Target, the lactose/cellobiose PTS transporter subunit IIA: MSFQIITEAGTAKSDAMEALYAAKDGNYDLAKEKMKSANETIGKASHAHFEVIQKEAQGEQLEFKVLFLHAEDQLLTTQTLILLVEELIAVHKKIDSK

Starting minibinder: PDIETIKKIVDNAPLPEDLRIILKSIIERVIKAAKKDKDDAKKILKYLGKPFKKLAKRYPRNRKIFDQILKIIEELLKEIA

The site lay along the target's helices, where a hydrophobic strip including Met17, Leu76, Leu81, Leu84, Leu88, Val91 and Ile95 was bordered by charged residues. All structures and binding outcomes here came from computation, with nothing measured. Each variant was compared with the template, the best design up to that point, and every edit was on the binder.

Serine 25 to tyrosine with leucine 55 to methionine was likely detrimental to binding, relative to the template. Ser25 had grazed target Leu20, Lys24 and Leu88, while Leu55 had rested on target Leu83. No reliable pose emerged, so crowding by the ring was only a possibility.

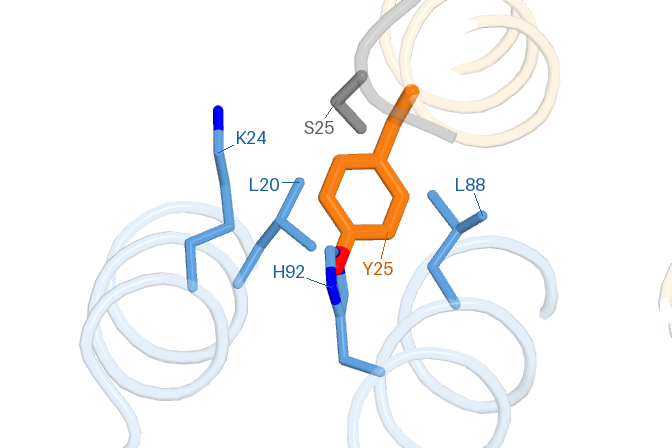
Serine 25 to tyrosine on the template's pose near target Leu20, Lys24 and Leu88, with the old side chain gray, the new orange and target residues blue. Here and below, any dashes link polar atoms that lie close in one sampled model; the text counts only contacts that most of the models share.

With isoleucine 22 to serine and arginine 29 to methionine, the template was predicted to remain by far the better binder. Ile22 had nestled among target Met17, Leu20, Leu81, Leu84, Val85 and Leu88, and Arg29 had bonded to target His92 and Asp96. The new pose was uncertain, but a hydroxyl seemed ill suited to that greasy pocket.

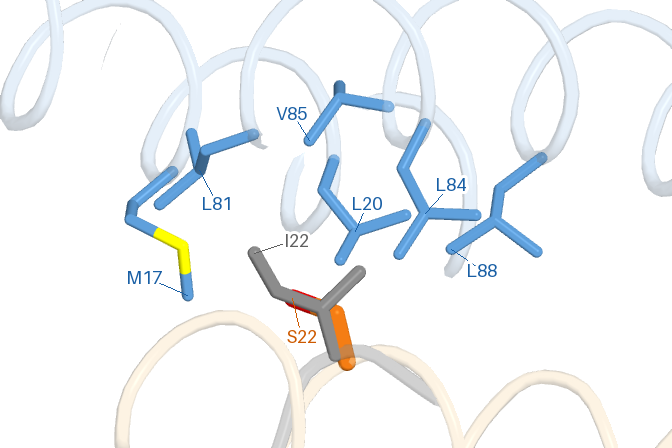
Isoleucine 22 to serine on the template's pose, among target Met17, Leu81, Leu84 and Val85.

Aspartate 18 to arginine plus leucine 48 to lysine left the modelled hold much looser. Asp18 had formed a salt bridge with target Lys13, and Leu48 had leaned on target Glu87. Charge repulsion at Lys13 was plausible, though no dependable pose showed it.

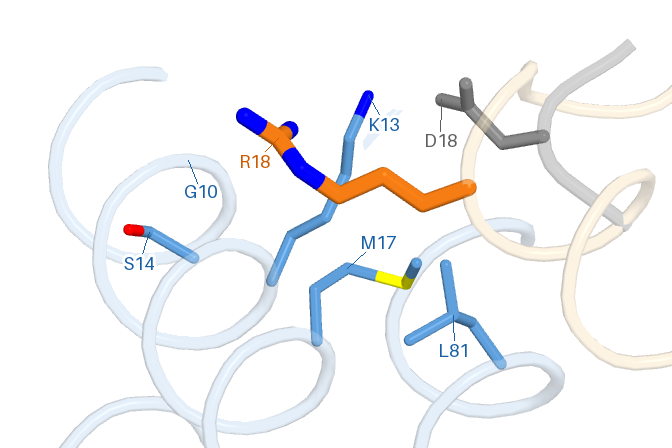
Aspartate 18 to arginine on the template's pose, beside target Lys13.

Asparagine 62 to methionine was expected to weaken the complex. The loop asparagine had touched target Leu76. The variant could not be placed confidently, but this edge may have preferred a short polar group.

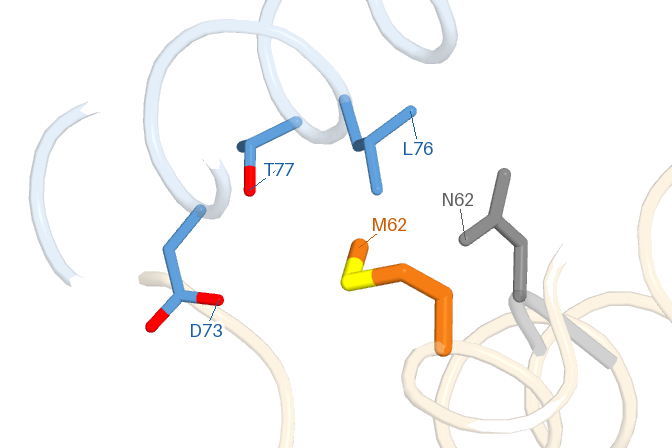
Asparagine 62 to methionine near target Asp73, Leu76 and Thr77.

Isoleucine 44 to threonine was likely harmful to binding. Ile44 had covered target Val91 and Ile95, which a smaller, more polar side chain would presumably do less well. Its pose was unresolved.

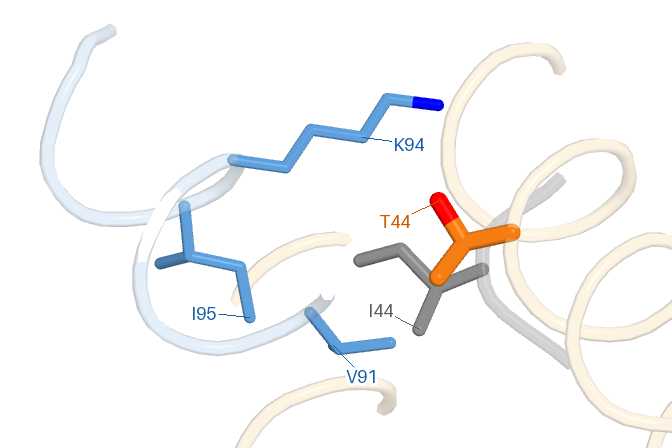
Isoleucine 44 to threonine beside target Val91, Lys94 and Ile95.

Given leucine 55 to lysine and phenylalanine 66 to glutamate, the template was computed to bind better. The originals had met target Leu83 and Thr80, respectively. Both edits put charge into nonpolar packing, a possible cause that the uncertain model could not confirm.

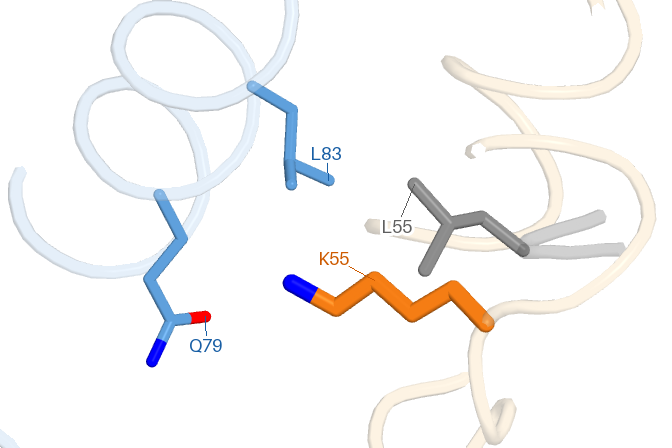
Leucine 55 to lysine near target Gln79 and Leu83.

Isoleucine 44 to tyrosine with arginine 61 to phenylalanine loosened the predicted grip. No trustworthy pose resulted. Tyrosine may have fitted target Val91 and Ile95 poorly, and phenylalanine could not reproduce Arg61's salt bridge to target Glu72.

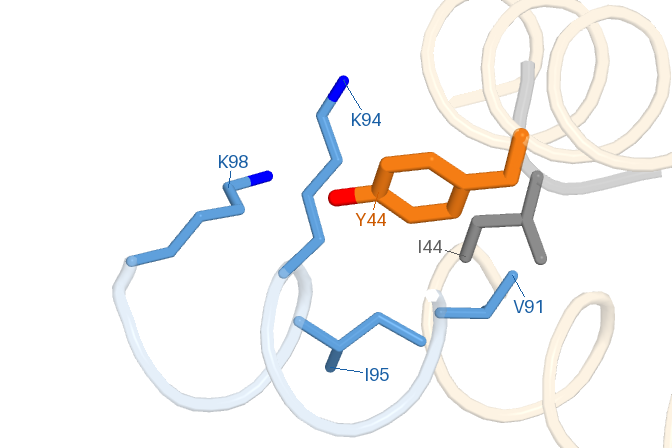
Isoleucine 44 to tyrosine near target Val91, Lys94 and Ile95.

Tyrosine 47 to lysine plus phenylalanine 52 to arginine was expected to weaken the complex greatly. Tyr47 had only brushed target Glu87, Ala90 and Val91, whereas Phe52 had sat on target Leu84. Burying arginine there was probably costly, although the placement was unreliable.

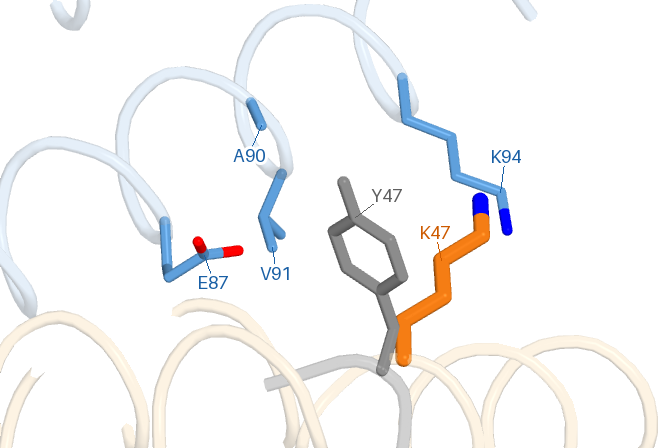
Tyrosine 47 to lysine on the template's pose, near target Glu87, Ala90 and Val91.

Aspartate 40 to glutamate with isoleucine 65 to arginine was likely unfavorable for binding. Asp40 had paired with target Lys98, and Ile65 had contacted target Thr80. The model was inconclusive, but since glutamate kept the charge, arginine looked the more disruptive edit.

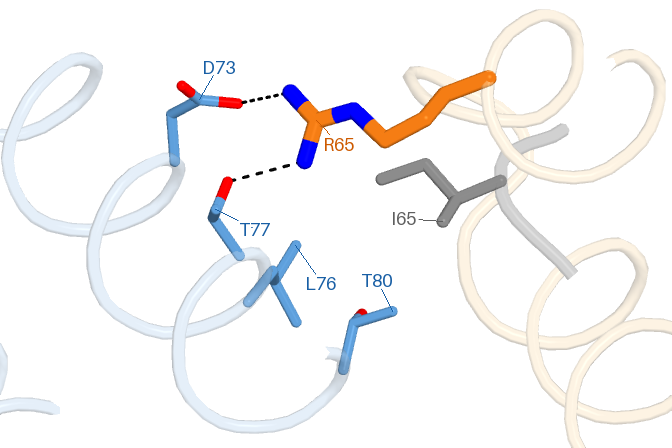
Isoleucine 65 to arginine near target Leu76, Thr77 and Thr80.

After aspartate 18 to glutamate and isoleucine 69 to lysine, the template was still predicted to be much the better binder. Glutamate could in principle still pair with target Lys13, and Ile69 had scarcely reached target Thr80. With no firm pose, the contacts did not explain the loss.

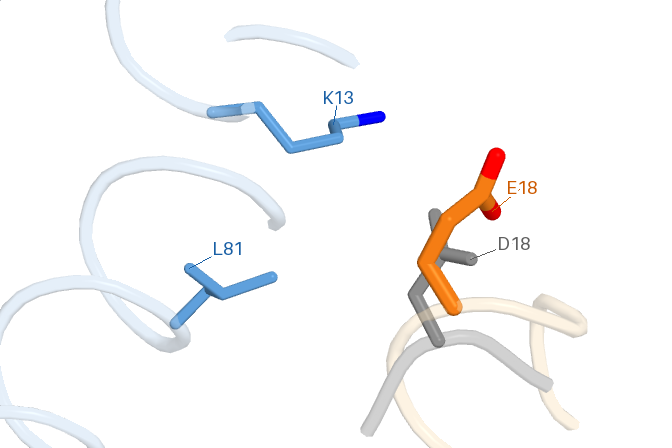
Aspartate 18 to glutamate beside target Lys13 and Leu81.

Isoleucine 26 to leucine with arginine 29 to alanine made the modelled hold far tighter, and this became the template. Leu26 kept target Leu88 but released Val91, which Ala29 now touched. Arg29's contacts with target His92, Ile95 and Asp96 disappeared, while binder Lys32 packed against target Ile95 and binder Lys36 hydrogen-bonded to its backbone. Perhaps shedding the long arginine let the helix settle better, but neither edit was tested alone.

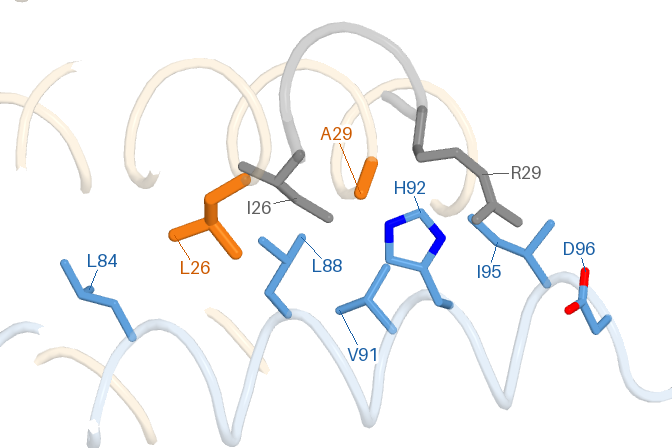
Arginine 29 to alanine and isoleucine 26 to leucine near target Leu88, Val91, His92 and Ile95.

Isoleucine 22 to valine was expected to strengthen the complex greatly, and was carried forward. Valine kept the same target partners, Met17, Leu81, Leu84 and Val85. Nearby, binder Ile21 reached target Met17 and binder Ser25 hydrogen-bonded to target Lys24, though some packing elsewhere lapsed. Trimming a methyl group while staying hydrophobic may have allowed a closer seat.

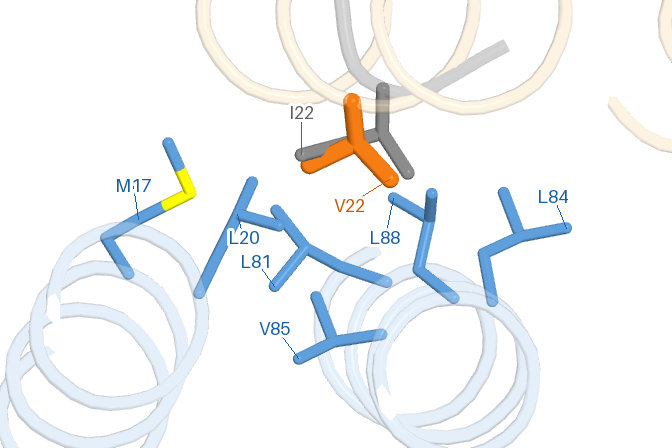
Isoleucine 22 to valine among target Met17, Leu81, Leu84 and Val85.

Phenylalanine 66 to leucine was likely detrimental to binding. Phe66 had hardly touched target Thr80 in this template, while leucine packed against both it and target Leu76. However, binder Arg61 lost its salt bridge to target Asp73, which may have outweighed the added packing.

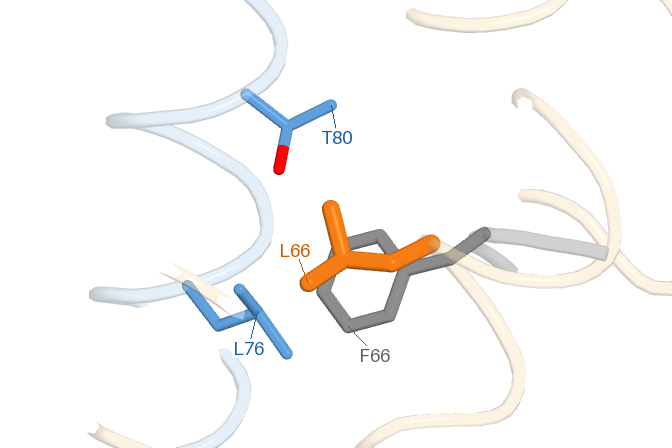
Phenylalanine 66 to leucine beside target Leu76 and Thr80.

With leucine 23 to serine and phenylalanine 52 to tyrosine, the template was predicted to bind far better than the variant. Ser23 lost Leu23's contact with target Leu84. Tyr52 retained Leu84 but gave up target Thr80 and Leu83. Both edits brought hydroxyls to the hydrophobic center, which probably suited it poorly.

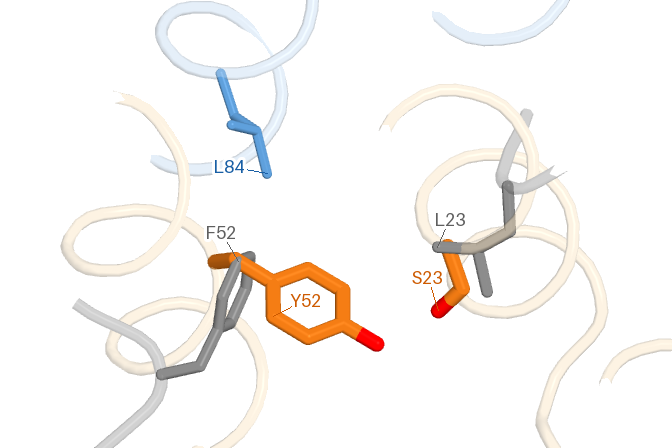
Phenylalanine 52 to tyrosine and leucine 23 to serine around target Leu84, with the old binder laid onto the new pose.

Lysine 36 to leucine plus arginine 61 to leucine left the computed grip looser. Leu36 traded a hydrogen bond to the backbone of target Ile95 for packing. Leu61 had no stable partner, where arginine had touched target Leu69 and bridged to Glu72 and Asp73. The lost polar links offered a reasonable explanation.

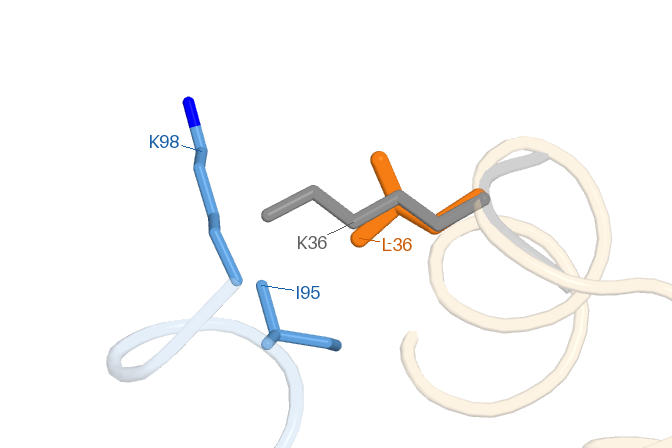
Lysine 36 to leucine near target Ile95 and Lys98.

Proline 16 to glutamate with tyrosine 59 to glutamine was expected to weaken the complex. Glu16 stayed on target Thr77 and added a salt bridge to target Lys13, but Gln59 only skimmed target Leu76, where the ring had rested. Binder Arg61 and Asn62 also lost their bonds to target Asp73, so the losses apparently exceeded the gain.

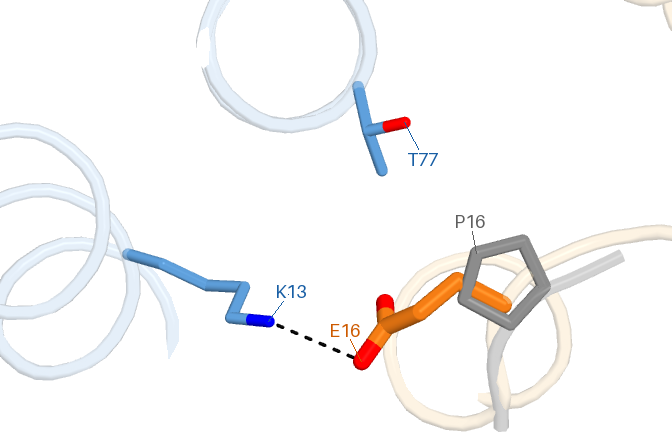
Proline 16 to glutamate beside target Lys13 and Thr77.

Alanine 33 to leucine with tyrosine 59 to histidine was likely beneficial for binding, and was kept. Ala33 had reached only target Ile95, while leucine also met target Val91, Lys94 and Lys98. His59 preserved ring packing on target Leu76, and binder Lys36 and Asp37 gained contact with target Lys98. The extra coverage suggested leucine mattered, though the edits were never separated.

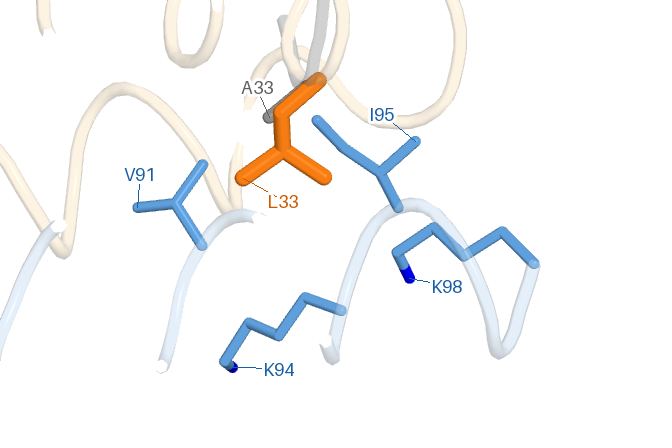
Alanine 33 to leucine among target Val91, Lys94, Ile95 and Lys98.

That variant was the best overall, with a confident modelled interface and far better predicted binding than the start. It carried Val22, Leu26, Ala29, Leu33 and His59.

Final sequence: PDIETIKKIVDNAPLPEDLRIVLKSLIEAVIKLAKKDKDDAKKILKYLGKPFKKLAKRHPRNRKIFDQILKIIEELLKEIA

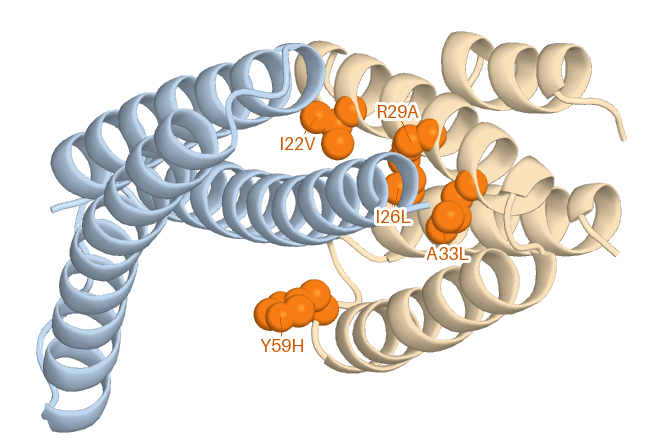
The final complex, with the target pale blue, the binder pale orange and side chains that differ from the start as orange spheres.

The predictions favored a closely fitted hydrophobic center. That meant binder Val22 in the pocket of target Met17, Leu81, Leu84 and Val85, binder Leu23 and Phe52 on target Leu84, and binder Leu26 on target Leu88, with a small residue at 29. Binder Leu33 and Ile44 covered the region around target Val91, and a ring at 59 suited target Leu76.

At the rim they favored complementary polar groups: binder Asp18 for target Lys13, binder Asp37 and Asp40 for target Lys98, binder Lys36 for the target Ile95 backbone, and binder Arg61 and Asn62 around target Glu72 and Asp73. They argued against putting hydroxyls or charges into the center and against swapping polar rim residues for hydrophobic ones, although much of that evidence came from paired edits.